Mutating a minibinder against a bacterial decarboxylase

The target is a bacterial decarboxylase, or possibly one domain of it: MPYYVFKITQPNPMIKNLDMQQACEAYPEARELARSLRAQQEPGDKAIVKIVFAASLLEAEENLHETREKPILMEWEK

The starting binder is: SEEELEEEYKEVMNQLAETIAQAEQVGDEALANLLVVEMGKGRDAAFIRRMRKLIKKARARVRRKMLELLAQQQ

The predicted pose of the binder on its target:
């Protein structure tokens, strides 16, 4: 079951772009790619690099579209 | 059931990945590296229970570090 590395942009509240970079078989591989992508981002690049563990690309995309932003306090209290 | 266990495993692995990224964000590389090592140590129900506890502790540690960093900006 792969780890998918995505670059995510949201140019406005109605559009979320999911750009799959690579499917990795192991987490350390995905971690290295994600860290490299973040390090290469230019100032002003608002893309979020995220790793998703899922059975398929479709499932990974569904998970990313279902994600709601929560207040940070609520996330940390769980 | 095996389906329920697989869904819990996916949930835990995604929470670990998110928590690792958060540890990196606050500069806690030791915690990030520990979490990476631990996520490779199992797949069964006992492992999932252990990881849920570890995630809770790791998130609390990240929160404390975040608050310390914010306080230093004062």
């Amino acid at each position: 079951m792969p780890y998918y590395v995505f670059k995510i942009t949201q140019p406005n509240p109605m559009i979320k772009n999911l750009d799959m970079q690579q499917a990795c078989e192991a987490y350390p591989e995905a971690r290295e790619l994600a860290r490299s992508l973040r390090a290469q981002q230019e100032p002003g690049d608002k893309a979020i690099v995220k790793i998703v563990f899922a059975a398929s690309l479709l499932e990974a995309e569904e998970n990313l579209h279902e994600t709601r932003e929560k207040p940070i306090l609520m996330e940390w209290e769980k | 059931s095996e389906e329920e266990l697989e869904e819990e495993y996916k949930e835990v692995m995604n929470q670990l990945a998110e928590t690792i990224a958060q540890a990196e964000q606050v500069g806690d590389e030791a915690l990030a590296n520990l979490l990476v090592v631990e996520m490779g140590k199992g797949r069964d129900a006992a492992f999932i229970r252990r990881m849920r506890k570890l995630i809770k502790k790791a998130r609390a540690r990240v929160r404390r570090k975040m608050l310390e960093l914010l306080a230093q900006q004062q």

All structures and binding effects here are computed predictions, not measurements.

Round 1. A17R mutates a small residue in the binder's first helix that rests against the target's Y27. Per the model, binding drops far below that of the parent, which for now is the starting design. The variant cannot be placed reliably on the target, so there are no new contacts to read. The likely problem is burying a charged group beside an aromatic ring, with nothing to pay for the water it loses.

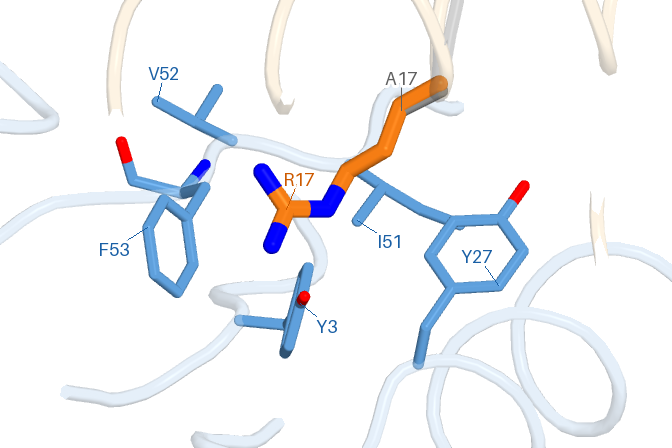
A17R overlaid on the parent's pose near target Y3, Y27, I51, V52 and F53, with the old side chain gray, the new one orange and target residues blue. Dashes in these pictures mark polar contacts in a single prediction; a bond that most other predictions lack is treated as absent in the text.

Round 2. L70E replaces a leucine in the binder's third helix that has no lasting contact with the target. Predicted binding is about on par with the parent's. The glutamate makes no steady contact either, which probably explains why trading a greasy side chain for an acid matters so little. The parent keeps L70.

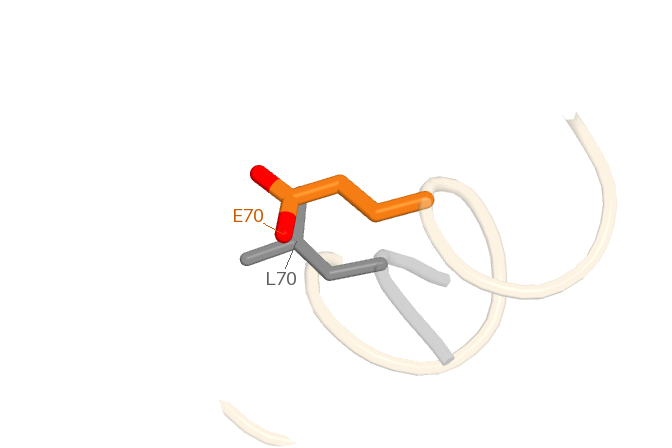
L70E, with no target residue near enough to draw.

Round 3. Y9F removes the hydroxyl from a first-helix tyrosine that lies against target F53. Versus the parent, the variant is predicted to bind about equally well. F9 meets F53 too, suggesting that the ring does the work and the hydroxyl is dispensable. Y9 stays.

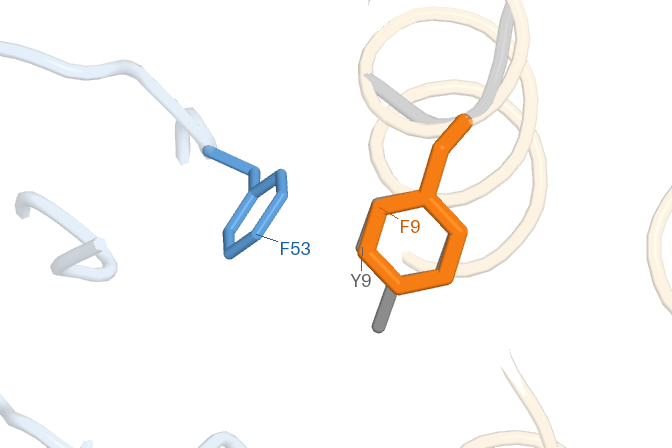
Y9F beside target F53, with the old binder overlaid on the new pose.

Round 4. A17W puts the largest side chain in place of the alanine next to target Y27. After this mutation, the predicted affinity is much lower, and no trustworthy binding pose emerges. Tryptophan is hydrophobic enough for the neighborhood, but its broad, rigid ring may not fit between the helix and the target. It is dropped.

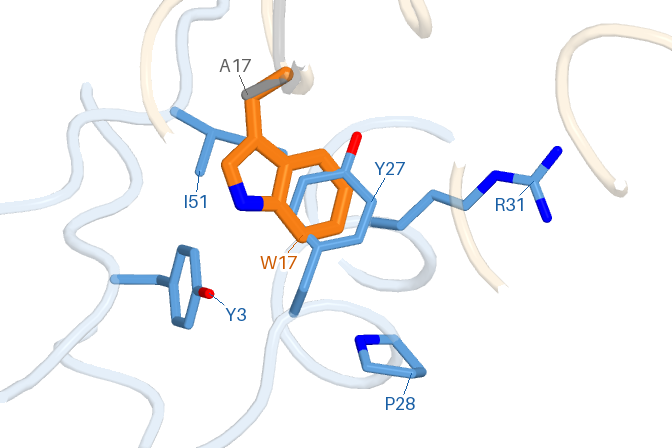
A17W overlaid on the parent's pose, with target Y3, Y27, P28, R31 and I51.

Round 5. F47W/M66R changes two residues in the binder's third helix, neither in steady contact with the target. The pair is expected to strengthen the complex, and this variant becomes the parent. Neither new residue settles against the target, but the pose shifts. Binder M13 gains contact with target Y3, A17 eases away from Y27, and binder E29 loses its salt bridge to target R31 while keeping the one to R35. The effect looks indirect, perhaps through how the helices sit together, and neither mutation can be credited alone.

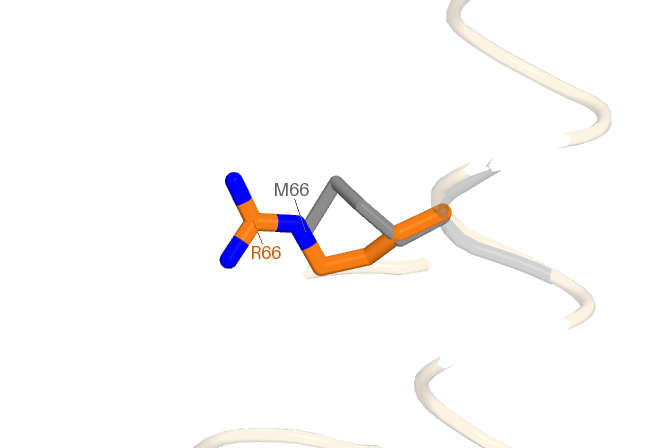
M66R, with the old binder overlaid on the new pose and no target residue close enough to draw.

Round 6. I20F/R52K swaps a first-helix isoleucine that leans on target Y27, along with a third-helix arginine that has no stable target contact. This variant is predicted to bind far less strongly, and it is discarded. Its position on the target is too uncertain to assign contacts. A phenyl ring crowding Y27 is a more natural suspect than a conservative change away from the interface, though the two are not tested separately.

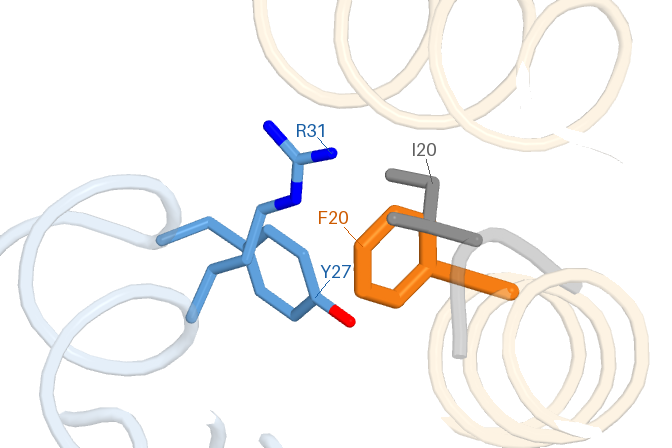
I20F near target Y27 and R31.

Round 7. K10N/M13F alters two first-helix residues. K10 touches target M1 and F53 and forms a salt bridge with target E59, while M13 sits against target Y3 and F53. Per the model, binding falls steeply relative to the parent. N10 keeps only F53, whereas F13 retains Y3 and F53 and adds Y27. The lost charge pair, a stiff ring replacing flexible methionine, or both could be responsible. The parent is unchanged.

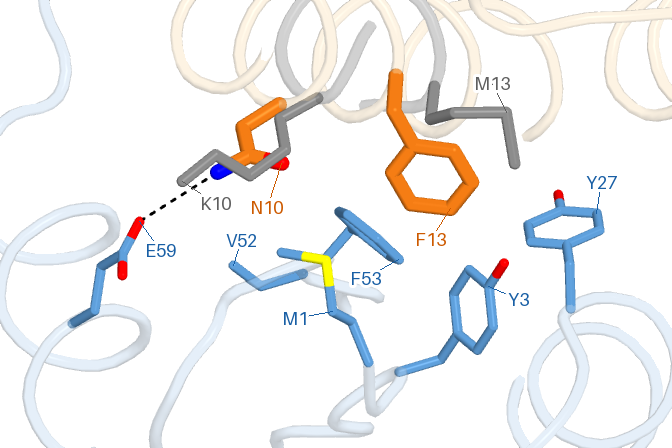
K10N/M13F among target M1, Y3, Y27, V52, F53 and E59.

Round 8. M13W/A17G enlarges the methionine that meets target Y3 and F53 and strips the methyl from A17, which now only grazes target Y27 and I51. Predicted binding is far worse than the parent's, so neither is kept. W13 reaches Y3, Y27 and F53, but G17 has no steady contact, the pose moves, and binder K10 leaves target M1. The ring may push the helix out of place, and glycine tends to destabilize helices. As in round 7, an aromatic at 13 touches more of the target without rescuing the variant.

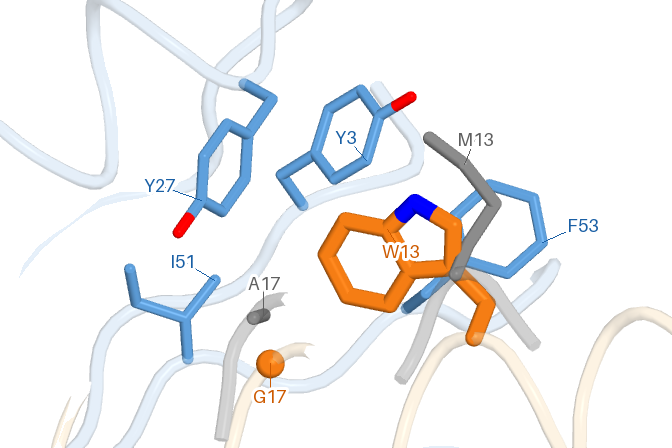
M13W/A17G with target Y3, Y27, I51 and F53.

Round 9. K10Q neutralizes the lysine that contacts target M1 and F53 and pairs with target E59. Versus the parent, it is predicted to bind worse. Q10 still lies against M1 and F53, but the salt bridge is gone. This single mutation suggests that the charge pair contributes something beyond the packing, and K10 stays.

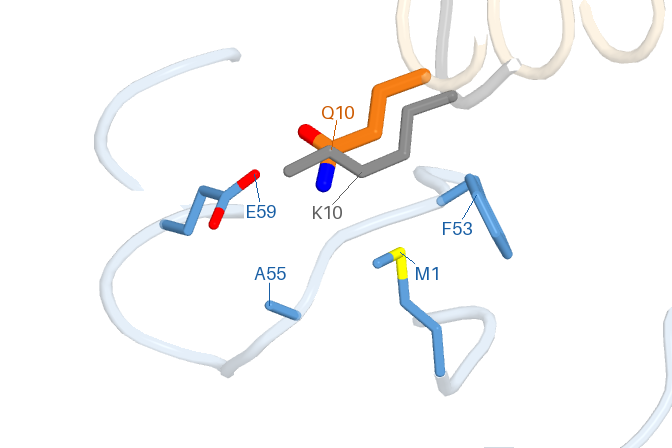
K10Q with target M1, F53, A55 and E59.

Round 10. I20R/E29I puts a charge in place of the isoleucine on target Y27 and a hydrophobe in place of the second-helix glutamate paired with target R35. Afterward, the computed affinity is far lower, and the pair is rejected. No dependable pose is found. Either change could plausibly hurt: R20 brings positive charge near the target's arginines, and I29 removes an acid that complements them.

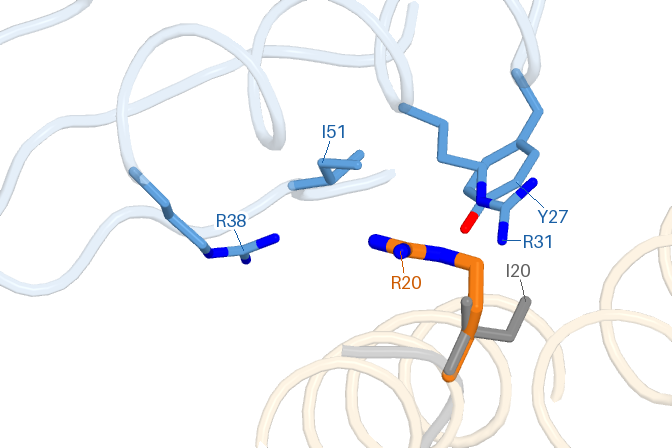
I20R overlaid on the parent's pose, with target Y27, R31, R38 and I51.

Round 11. M39W replaces a second-helix methionine that rests on target Y27. The mutation is expected to weaken the complex greatly. W39 keeps Y27 and both touches and hydrogen bonds to target Y3, while binder M13 loses its contact with Y3. The bulky ring appears to compete with M13 for the same tyrosine, so a new hydrogen bond need not be a net gain. M39 is retained.

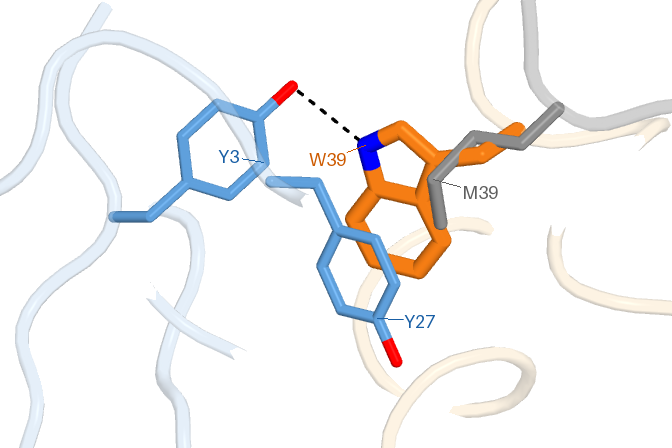
M39W beside target Y3 and Y27.

Round 12. K10M/E11K changes the lysine that meets target M1, F53 and E59, plus the neighboring glutamate, which has no regular target contact. The variant is predicted to bind less strongly and is set aside. M10 touches target F53 and A54 but loses M1 and the salt bridge, and K11 finds no partner. As with K10Q, the missing charge pair is a likely cause, and a lysine one position along does not restore it. E11K may also have an effect of its own.

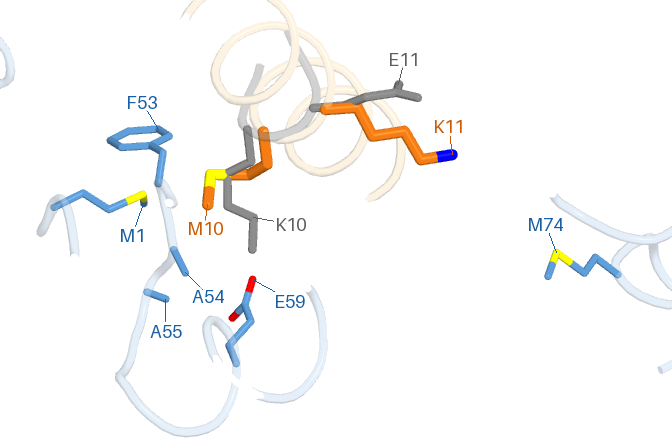
K10M/E11K near target M1, F53, A54, A55, E59 and M74.

Round 13. K10R keeps the positive charge of the lysine that bridges to target E59 and touches M1 and F53. Per the model, binding moves sharply downward, so the parent stands. R10 preserves the salt bridge and the F53 contact, losing only M1. The contacts do not really explain a drop larger than that for neutral glutamine. Charge alone seems insufficient, and lysine's slimmer tip may simply fit better.

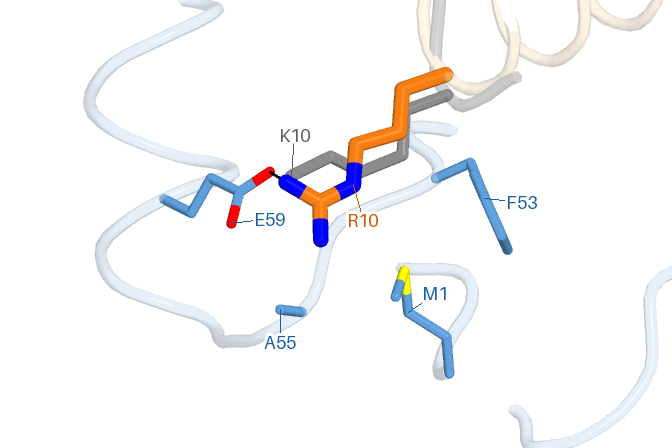
K10R with target M1, F53, A55 and E59.

Round 14. N14F replaces a first-helix asparagine that sits against target F53 and hydrogen bonds to its backbone. Predicted binding is much worse than the parent's, with no convincing placement on the target. F53 belongs to a strand, and a phenyl ring cannot satisfy an exposed backbone polar group as an amide can. Losing that bond while adding bulk probably unseats the helix. N14 stays.

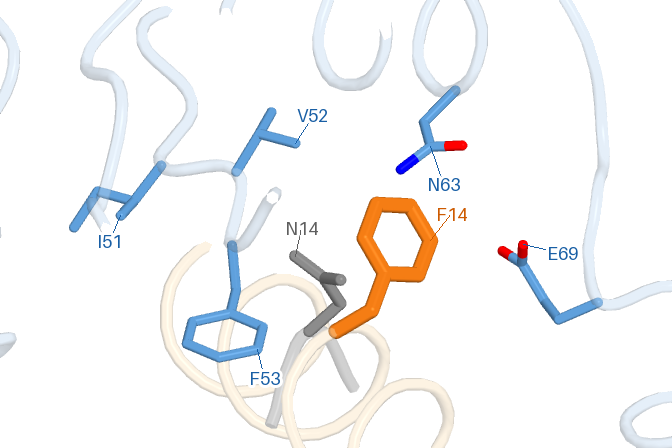
N14F near target I51, V52, F53, N63 and E69.

Round 15. E29R reverses the charge of the second-helix glutamate that pairs with target R35. Versus the parent, it is predicted to bind far worse and is not kept. R29 makes no lasting contact with the target. An attraction has presumably become a repulsion, since this part of the target presents R31, R35 and R38 along one helix.

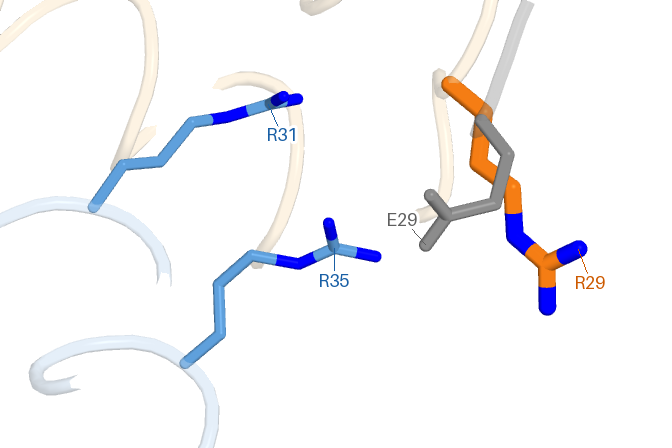
E29R with target R31 and R35.

Round 16. E24Q/E29Y removes two binder acids. E24, in the first helix, forms salt bridges with target R31, R35 and R38 and also lies along R35, while E29 pairs with R35. After these mutations, the predicted affinity is much lower, and the complex has no well-defined arrangement. Glutamine keeps glutamate's shape but not its charge, and tyrosine keeps neither, so the arginines probably lose their main partners. The cost cannot be split between the two mutations, and both are dropped.

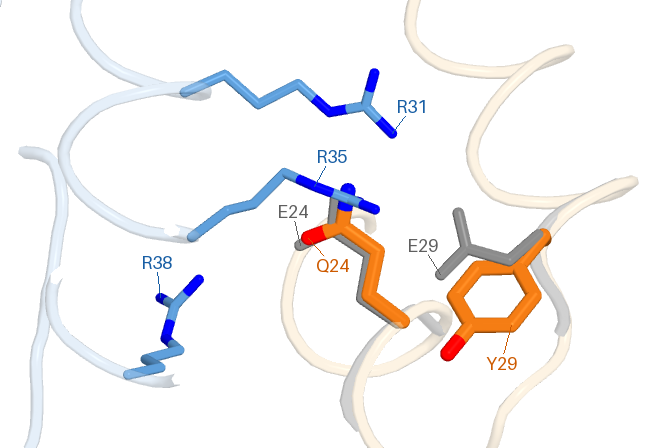
E24Q/E29Y overlaid on the parent's pose, with target R31, R35 and R38.

Round 17. E18D shortens a first-helix glutamate that has no steady target contact in the parent. It is expected to strengthen the complex, and it joins F47W/M66R in the new parent. D18 just brushes target K50. The shorter side chain may hold its negative charge in a better spot for that lysine, although so light a contact is only a partial explanation.

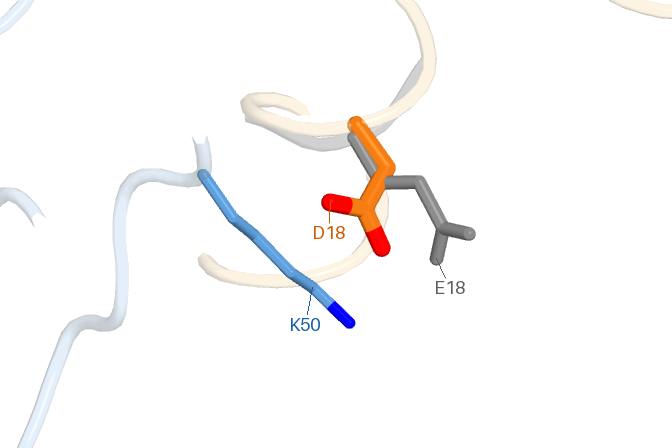
E18D beside target K50.

Round 18. A17M lengthens the alanine that only skims target Y27 and I51. The variant is predicted to bind more strongly, and it takes over as the parent. M17 reaches target Y3, Y27, I51, V52 and F53, while binder K10 gives up its contact with target M1. Methionine is uncharged, unbranched and flexible, so it can plausibly fill a hydrophobic hollow that suits neither arginine's charge nor tryptophan's bulk. Those two were tried before the pose shifted in round 5, however, so the comparison is imperfect.

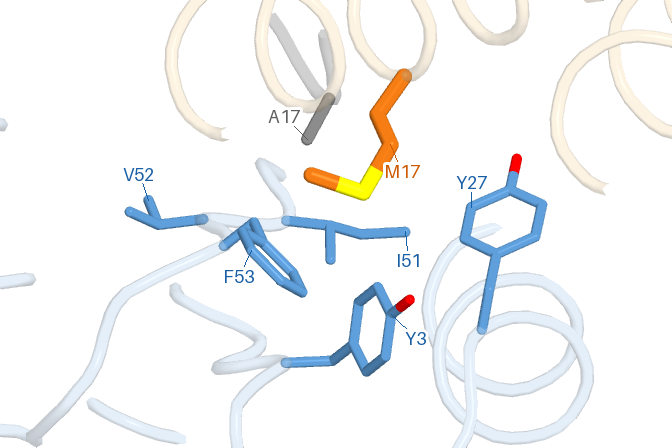
A17M among target Y3, Y27, I51, V52 and F53.

Round 19. M17A/I20T shrinks both the methionine lodged among target Y3, Y27, I51, V52 and F53 and the isoleucine on Y27. Per the model, binding falls far below the parent's, and neither mutation is carried forward. A17 keeps only Y27, and T20 makes just glancing contact with target Y27 and R31. The pose shifts and binder K10 regains target M1, which evidently does not compensate. Emptying the hollow presumably undoes the gain from round 18, and the smaller, more polar threonine may add to the loss.

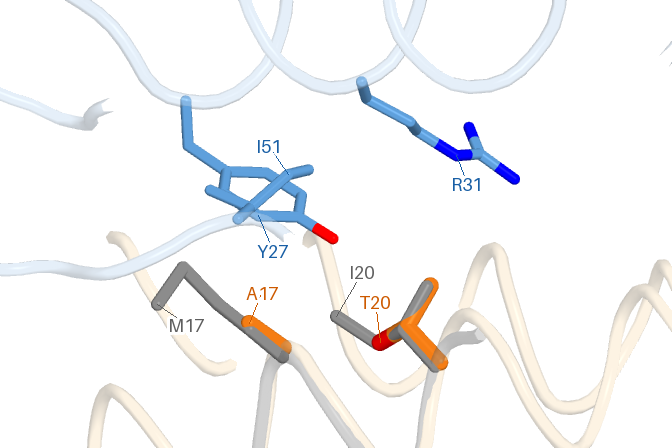
M17A/I20T with target Y27, R31 and I51, the old binder overlaid on the new pose.

The best design overall is the one from round 18, carrying A17M/E18D/F47W/M66R: SEEELEEEYKEVMNQLMDTIAQAEQVGDEALANLLVVEMGKGRDAAWIRRMRKLIKKARARVRRKRLELLAQQQ

It is predicted to bind far better than the starting design, and its interface is modelled with confidence. In that model, binder D18 forms a salt bridge with target K50.

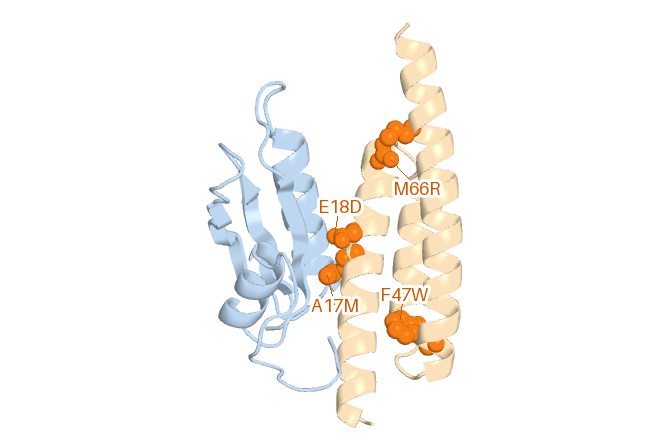
The final complex, with the target pale blue, the binder pale orange and side chains that differ from the start as orange spheres.

So what does this target want? The predictions favor flexible or moderately sized hydrophobes over the patch formed by its Y3, Y27, I51, V52 and F53. Binder M17 sits at the center, with M13 on Y3 and F53, and with I20, V36 and M39 on Y27. Position 9 takes either tyrosine or phenylalanine against F53. Elsewhere, added aromatic bulk looks risky: every variant with a new ring at 13, 14, 17, 20 or 39 is predicted to bind much worse, though those at 13 and 20 also carry a second mutation.

Around that patch, the predictions favor closely matched polar partners. These are binder N14 for the backbone of target F53, lysine specifically at 10 for target E59, and aspartate at 18 for target K50. The target's R31, R35 and R38 call for acids at binder positions 24 and 29, accompanied by a hydrogen bond from binder N33 to R31, which is never varied. The third helix makes no steady contact in the final model, but F47W/M66R is worth keeping as a pair.

The predictions argue against putting arginine in the hydrophobic patch, trimming the side chains that fill it, or neutralizing or reversing the acids that face the target's arginines. They also warn against judging a mutation by its new contacts alone, since it may displace a neighbor that was already doing the job.